# Antibody Fv variants against a sigma factor region 4 protein

The target was a bacterial RNA polymerase sigma factor 70 region 4 type 2 domain-containing protein.

Target sequence: MNYFKEAERVLSSKTTLKKAVENLKRRQERLINSGAPREPGAIDYSKPYTDAHSVNDTLNQLLELSEVSKELAETENFITEIERVIEQLPKEFKNIVVWWYIERKTKEEIAELLYVESVTTVYDIRNKAIAQFAILYFGAGALLST

Starting Fv, with VH and VL each numbered sequentially: VH: QVQLQESGPGLVKPSETLSLTCTVSGFSVSNYYLHWVRQAPGKGLEWLGVISKTGKTHYNTPFTSRLTISVDTSKNQFSLKLSSVTAADTAVYYCARQNDNALDHWGQGTLVTVSS VL: EIVLTQSPDFQSVTPKEKVTITCRASQSVMAGLHWYQQKPDQSPKLLIKHASTLQSGIPSRFSGSGSGTDFTLTINSLEAEDAATYYCQQSLGSLPTFGQGTKLEIK

Predicted structure:
């Protein structure tokens, strides 16, 4: 596994995952507003249904709401883990990771924020920051592949 | 040929503002990152802050509320203001030029004494 | 904040001897460490940049080594004029810091 490239992929995905959370929240709200039960026990079987499709639609809405809620929780947990690992980085490494992969600043903008004359220095710091992120996120396997 | 020289009052009263100017020659203030560093009598070097080529500043944490660094391109000078001074601010103040990430040229330093 | 710890704080040395001063960083500064000499009543002077690159005009008896967290300044044949305080300084990122200094005196 190329742990450096995998670390970049994980960091670069945070913005897209936040948008996915927003989309999943909108789907969840739509299902709740349409009367989908939140749990199996919330289905009201006591109503006299003259159409078997109405019961099947309620069960299908329950299943979709459950799947959307599960995916939402998993996506939020993934974002939280990325954020937790970023917070474990030394301040200068944390800054460059956020500027480069989250805020998508240019290397010239980052050089100015770091008060360095050369973008080569920016690349050197970024490479060290990514290597440390990879160890923190993937574990000792990332160290051994270097 | 590259020179930096600090100037300003050598005596400042407590609670007032310390104000220094660094006059440079042999280079333009707009082309280099420029620093202020101080040294209390008998003590080590303490970094105060930097001003970028575009005028952006960054200050050492204890000084963020009291320190202002500015540049005057037309006079080829940059300046330090430190507000609300106390005896702990008594020091030799140096200006310095950054080149290749190191402080390659320093002014001669000016002693500022904070005393009643 | 990256803390730089120099060793020794003080050393009394005979002329012509080899002198070694160390600087240890609390976290990796890669090669972004510089050495300055300050003689009594003078401003600091850059000796070594990027751990090992000798600044123009500095005598070849000065050399530097190290990377990461452990750095060394060496004076191969001490001259009387080398009596000074020596500082390491790191430039990684936006908060430069200096070591506490190492004072060299001539016996």
């Amino acid at each position: 596994m190329n742990y450096f490239k995998e670390a970049e992929r994980v960091l670069s995905s945070k913005t897209t995952l936040k948008k996915a959370v927003e989309n999943l929240k909108r789907r969840q709200e739509r299902l709740i507003n349409s009367g989908a039960p939140r749990e199996p026990g919330a289905i009201d079987y006591s109503k006299p249904y003259t159409d078997a499709h109405s019961v099947n639609d309620t069960l299908n809405q329950l299943l979709e709401l459950s799947e959307v809620s599960k995916e939402l929780a998993e996506t939020e947990n993934f974002i939280t883990e990325i954020e937790r690992v970023i917070e474990q980085l030394p301040k200068e490494f944390k800054n460059i990771v956020v500027w480069w992969y989250i805020e998508r600043k240019t290397k010239e903008e980052i050089a100015e924020l770091l008060y360095v004359e050369s973008v080569t220095t920016v690349y050197d710091i970024r490479n060290k920051a990514i290597a440390q992120f990879a160890i923190l996120y993937f574990g000792a396997g990332a160290l051994l592949s270097t | 040929q590259v020179q930096l020289q600090e100037s300003g009052p050598g005596l400042v009263k407590p609670s007032e503002t310390l104000s220094l100017t660094c006059t440079v020659s042999g280079f333009s203030v707009s082309n280099y990152y420029l620093h202020w560093v101080r040294q209390a009598p008998g003590k080590g070097l303490e970094w105060l802050g930097v001003i970028s080529k575009t005028g952006k500043t960054h200050y050492n944490t204890p000084f963020t509320s009291r320190l202002t660094i500015s540049v005057d391109t037309s006079k080829n000078q940059f300046s330090l203001k430190l507000s609300s001074v106390t005896a702990a601010d008594t020091a030799v103040y140096y200006c310095a030029r950054q080149n290749d990430n190191a402080l390659d040229h320093w002014g001669q330093g000016t002693l500022v004494t904070v005393s009643s | 904040e990256i803390v730089l710890t120099q060793s020794p704080d003080f050393q009394s040395v005979t002329p012509k001897e080899k002198v070694t001063i160390t600087c240890r960083a609390s976290q990796s500064v890669m090669a972004g460490l510089h050495w300055y000499q300050q003689k009594p009543d003078q401003s600091p002077k850059l000796l070594i940049k990027h751990a090992s690159t000798l600044q123009s005009g500095i005598p070849s008896r000065f050399s530097g080594s190290g990377s990461g967290t452990d750095f060394t300044l060496t004076i191969n044949s001490l001259e009387a004029e080398d009596a000074a305080t020596y500082y390491c300084q790191q430039s990684l990122g936006s908060l430069p810091t200096f070591g506490q200094g190492t004072k060299l005196e001539i016996k």

All structures and binding outcomes described here were computed, and none was measured in an experiment.

## The CDRs around the target's Y115–E117 loop

With VH N101H, predicted binding was reduced relative to the starting design. In CDR-H3, the asparagine had rested against target V116 and made a backbone hydrogen bond to target E117. The variant could not be placed reliably on the target, so a poor fit of the larger ring was only an inference.

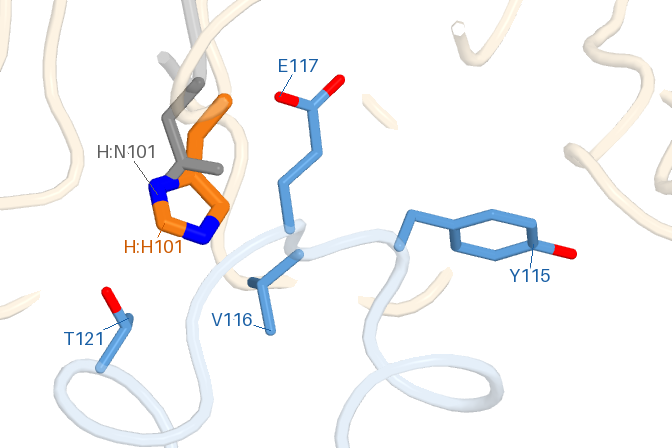
VH N101H beside target Y115, V116, E117 and T121, with the old side chain gray, the new one orange and target residues blue. Dashes in these pictures mark polar contacts in a single prediction; a bond that most other predictions lack is treated as absent in the text.

VL P96R was predicted to bind far better and became the incumbent. The CDR-L3 proline had made no lasting contact, whereas arginine hydrogen-bonded to the backbone of target Y115, probably helped by its reach and donor groups. Nearby, VL L92 gained packing against target E92, and VL S94 against target Y115.

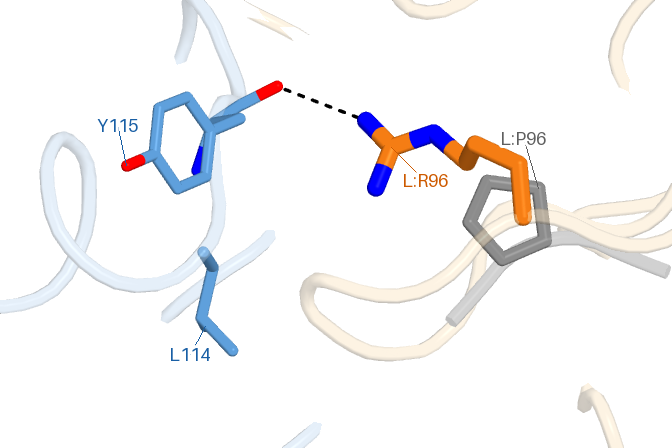
VL P96R with target L114 and Y115.

The pair VH Y33F/S52F was predicted to be strongly deleterious. VH Y33, in CDR-H1, had lain against target Y115, V116 and E117 and hydrogen-bonded to the V116 backbone, while VH S52, in CDR-H2, touched target Y115. No dependable complex emerged. Loss of the tyrosine hydroxyl, crowding by a ring in place of serine, or both could have been responsible.

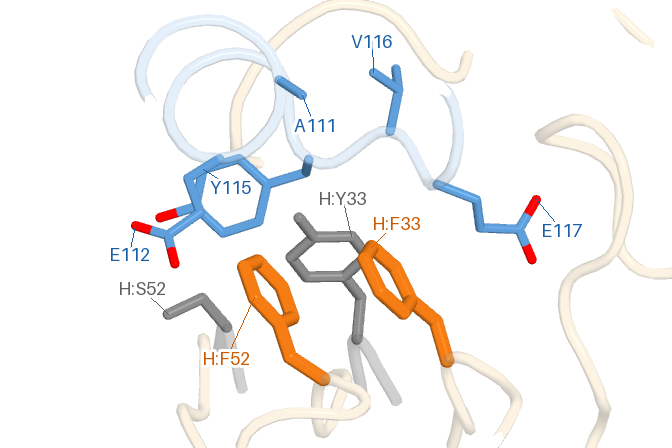
VH Y33F/S52F near target E112, Y115, V116 and E117.

For VH Y33R/VL G93P, predicted binding was greatly reduced, and the binding mode was uncertain. Arginine removed the aromatic ring that had covered the target loop. Proline may also have strained CDR-L3, where glycine had only grazed target E92 and L114, but the two effects could not be separated.

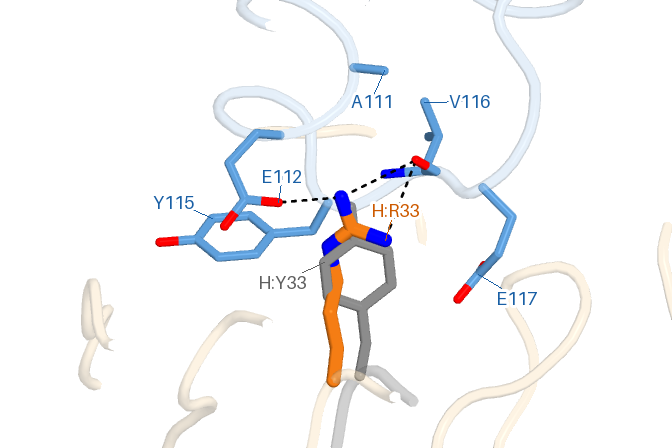
VH Y33R near target E112, Y115, V116 and E117.

VL S94F left predicted binding essentially unchanged. The CDR-L3 serine had touched target Y115, while phenylalanine lay against target N95, W99 and L114. The ring seemed to trade one packing arrangement for another of similar value, and the incumbent kept serine.

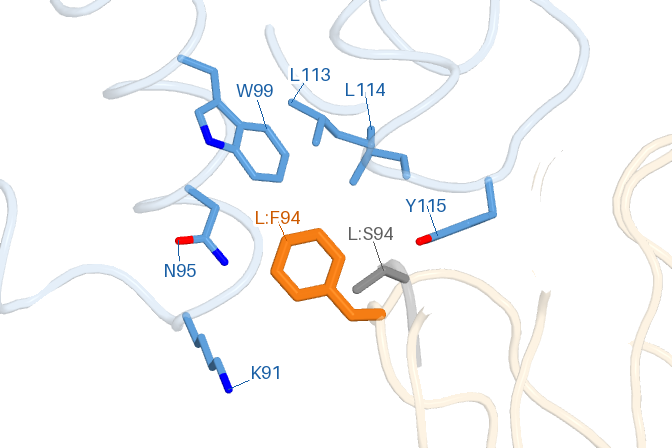
VL S94F among target N95, W99, L114 and Y115.

The variant VH V50L/VL G93R was predicted to bind far worse. VH V50, in CDR-H2, had sat against target Y115, and VL G93 had been close to target E92 and L114. Either longer side chain might have crowded the interface, although no trustworthy structure was available to show it.

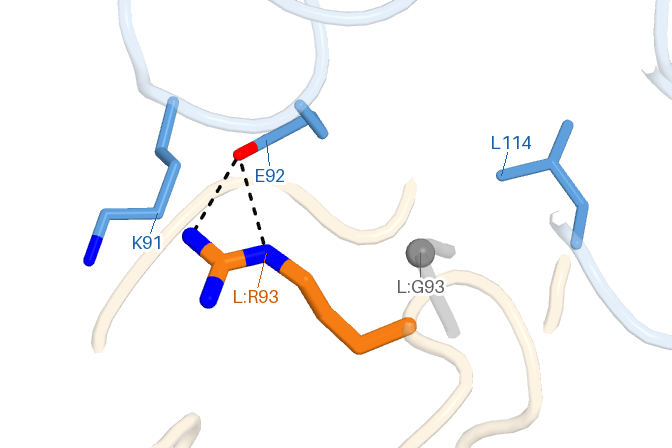
VL G93R with target K91, E92 and L114.

Combining VH V50I with VL R96A reduced predicted binding. Isoleucine still met target Y115 as valine had, but alanine lost the arginine's hydrogen bond to that residue's backbone and made no stable contact. This loss was the likelier cause, in keeping with the earlier comparison of proline and arginine.

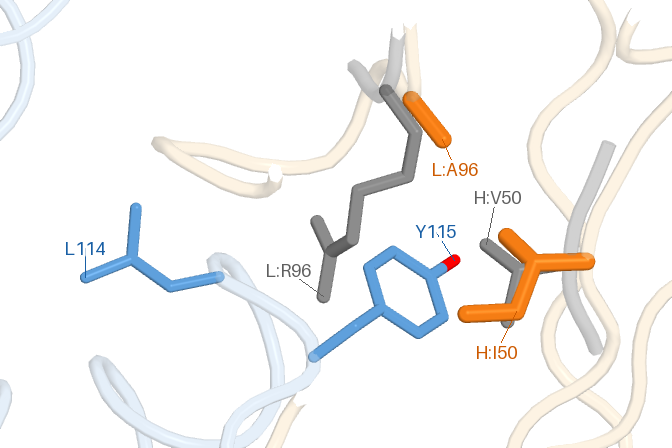
VH V50I/VL R96A beside target L114 and Y115.

On its own, VH Y33A was predicted to be strongly deleterious, with no well-defined complex. A methyl group could supply neither the tyrosine's broad contact with target Y115–E117 nor its hydroxyl. This substitution isolated the importance of VH Y33, which had previously been changed only in pairs.

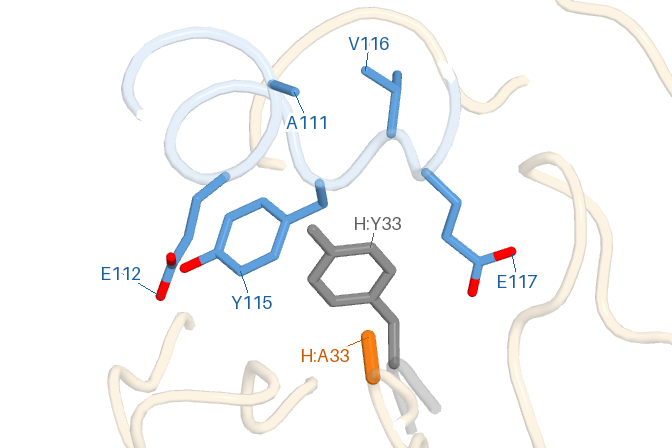
VH Y33A near target E112, Y115, V116 and E117.

Predicted binding was improved by VH H58E/VL A31K, and both substitutions entered the incumbent. In CDR-H2, glutamate kept the histidine's packing against target Y115 and added a backbone hydrogen bond to it. VL R96 also gained a hydrogen bond to the target L114 backbone. VL position 31, in CDR-L1, made no persistent contact as either residue. The contacts thus pointed toward VH E58, though a longer-range contribution from the lysine remained possible.

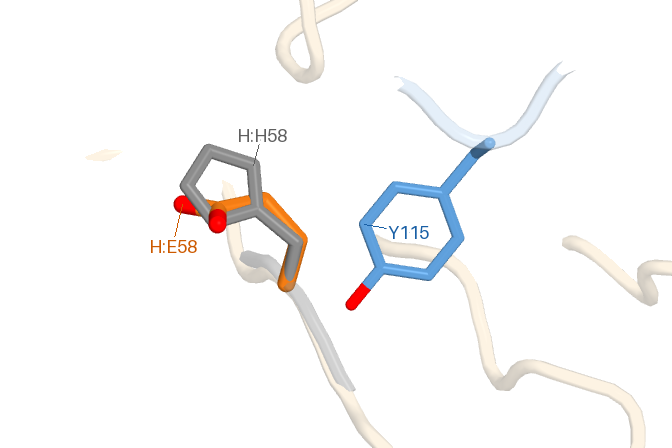
VH H58E with target Y115.

## VL against the helices bearing target E92 and D124

VL G32Y/G93S was predicted to bind better and was carried forward as the incumbent. In CDR-L1, where glycine had made no steady contact, tyrosine leaned on target T121 and hydrogen-bonded to target D124. In CDR-L3, serine turned a glancing contact with target E92 into packing and a hydrogen bond. Elsewhere, VH K56 gained contact with target L113 and a hydrogen bond to target Y115, and VL S94 reached target L114. Each new hydroxyl plausibly suited its acidic partner, but neither substitution was tested alone.

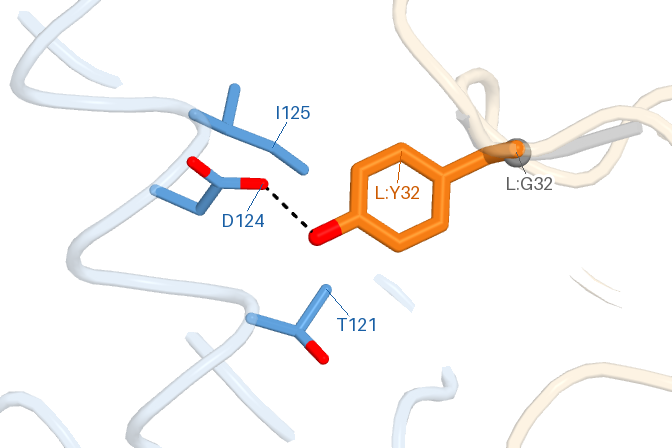
VL G32Y with target T121, D124 and I125.

VH D100T/VL S93H was predicted to be deleterious. Threonine preserved the CDR-H3 backbone hydrogen bond to target E117, and histidine still touched and hydrogen-bonded to target E92. The losses lay at neighbouring positions: VL Q27 no longer bonded to target E92, and VL S94 left target L114. The bulkier histidine may have displaced them, although the VH substitution could also have mattered.

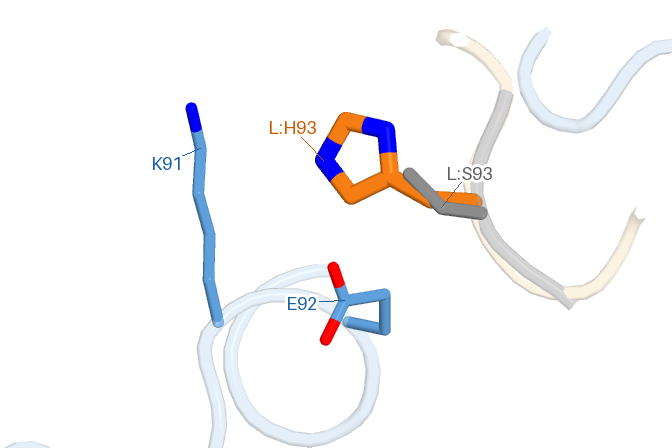
VL S93H beside target K91 and E92.

With VH N99K/VL S93R, predicted binding was greatly reduced. Arginine packed against target E92 and formed a salt bridge in place of the serine's hydrogen bond, while VH position 99, in CDR-H3, only brushed target E117 as either residue. However, VH E58 and D100 lost their backbone hydrogen bonds to target Y115 and E117, respectively, and VH K56 lost its packing against target E112. The pair apparently disturbed the seating of VH by more than a salt bridge could repay.

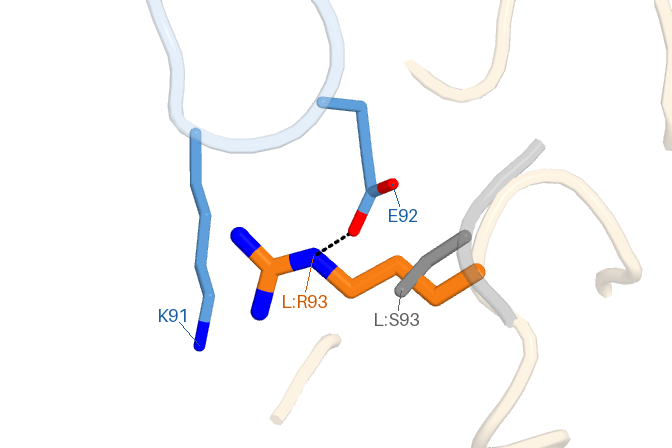
VL S93R beside target K91 and E92.

## The CDR-H2 edge near target E112 and L113

VH K56R/VL Q55H was predicted to be neutral and was not retained. Lysine had lain along target E112 and L113 and hydrogen-bonded to target Y115. Arginine simply packed against that tyrosine, and VH S52 and T54 lost their packing against target E112. VL position 55, in CDR-L2, had no stable contact before or after. The contacts did not explain why these losses cost so little.

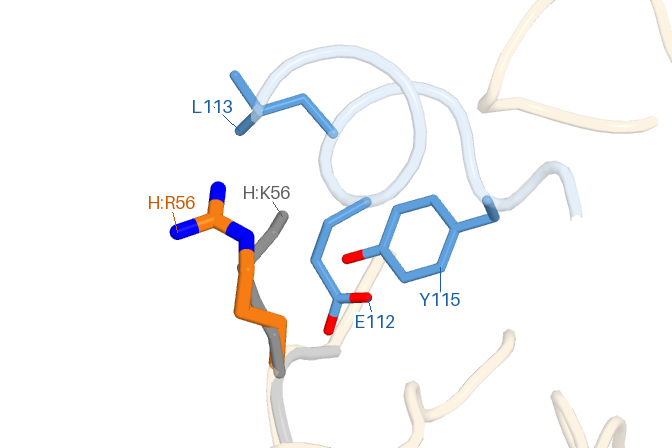
VH K56R with target E112, L113 and Y115.

After VH K56Q/T57S, predicted binding was about unchanged, and the incumbent stood. Glutamine only skimmed target E112, L113 and Y115. Serine kept the threonine's backbone hydrogen bond to target Y115, an interaction that apparently did not need the threonine's methyl group.

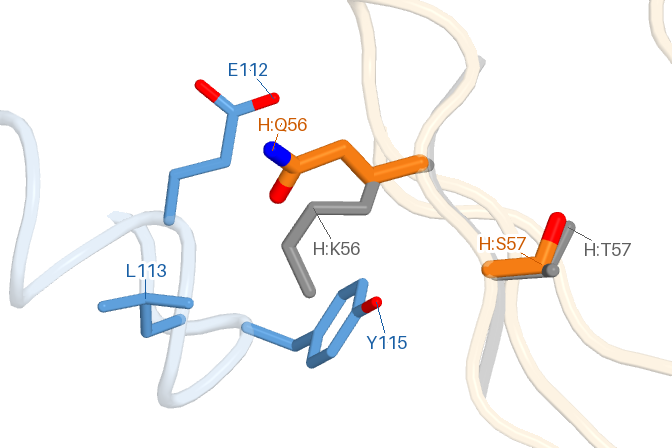
VH K56Q/T57S with target E112, L113 and Y115.

The single substitution VH K56T was predicted to be neutral, so lysine stayed. The shorter threonine gave up the hydrogen bond to target Y115 and made only faint contact with that residue and target E112. Together with the arginine and glutamine variants, this suggested that the lysine's contacts contributed little overall.

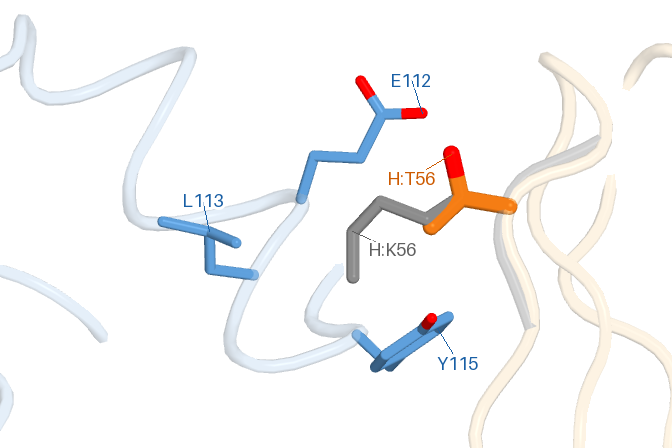
VH K56T with target E112, L113 and Y115.

## The whole interface

The best design carried VH H58E and VL A31K/G32Y/G93S/P96R. It was predicted to bind far better than the start, and its interface was modelled with confidence.

Final Fv: VH: QVQLQESGPGLVKPSETLSLTCTVSGFSVSNYYLHWVRQAPGKGLEWLGVISKTGKTEYNTPFTSRLTISVDTSKNQFSLKLSSVTAADTAVYYCARQNDNALDHWGQGTLVTVSS VL: EIVLTQSPDFQSVTPKEKVTITCRASQSVMKYLHWYQQKPDQSPKLLIKHASTLQSGIPSRFSGSGSGTDFTLTINSLEAEDAATYYCQQSLSSLRTFGQGTKLEIK

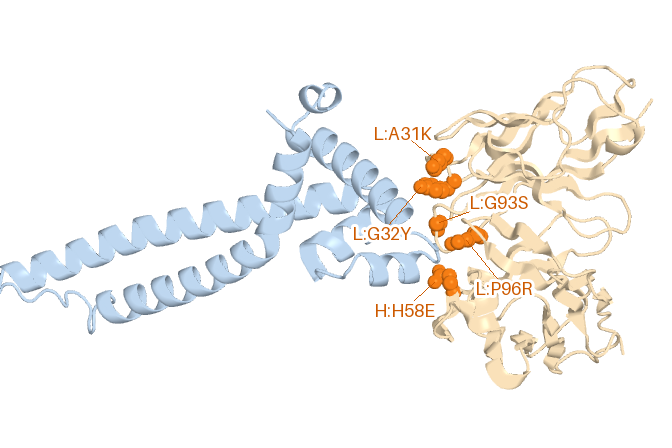
The final complex, with the target pale blue, the binder pale orange and side chains that differ from the start shown as orange spheres.

The predictions favored a binder that enclosed the target's Y115–E117 loop and hydrogen-bonded to its backbone. The clearest preferences were tyrosine at VH 33 and a long donor, arginine, at VL 96. Compact VH V50 and S52 lined target Y115, joined by VH E58, which was favored together with VL K31. VH Q98 and backbone hydrogen bonds at VH D100 and N101 held target E117.

On the helices, the predictions favored the hydroxyl-bearing pair VL Y32 and S93 facing target D124 and E92, with hydrophobic VL M30 and L92, never varied, against target I125. VH 56 accepted several polar side chains, and VL 94 accepted an aromatic one, without predicted gain.

The predictions argued against replacing VH Y33 or VL R96 and against histidine at VH 101. Less certainly, because they came only in pairs, phenylalanine at VH 52, leucine at VH 50, and proline, histidine or arginine at VL 93 were also disfavored.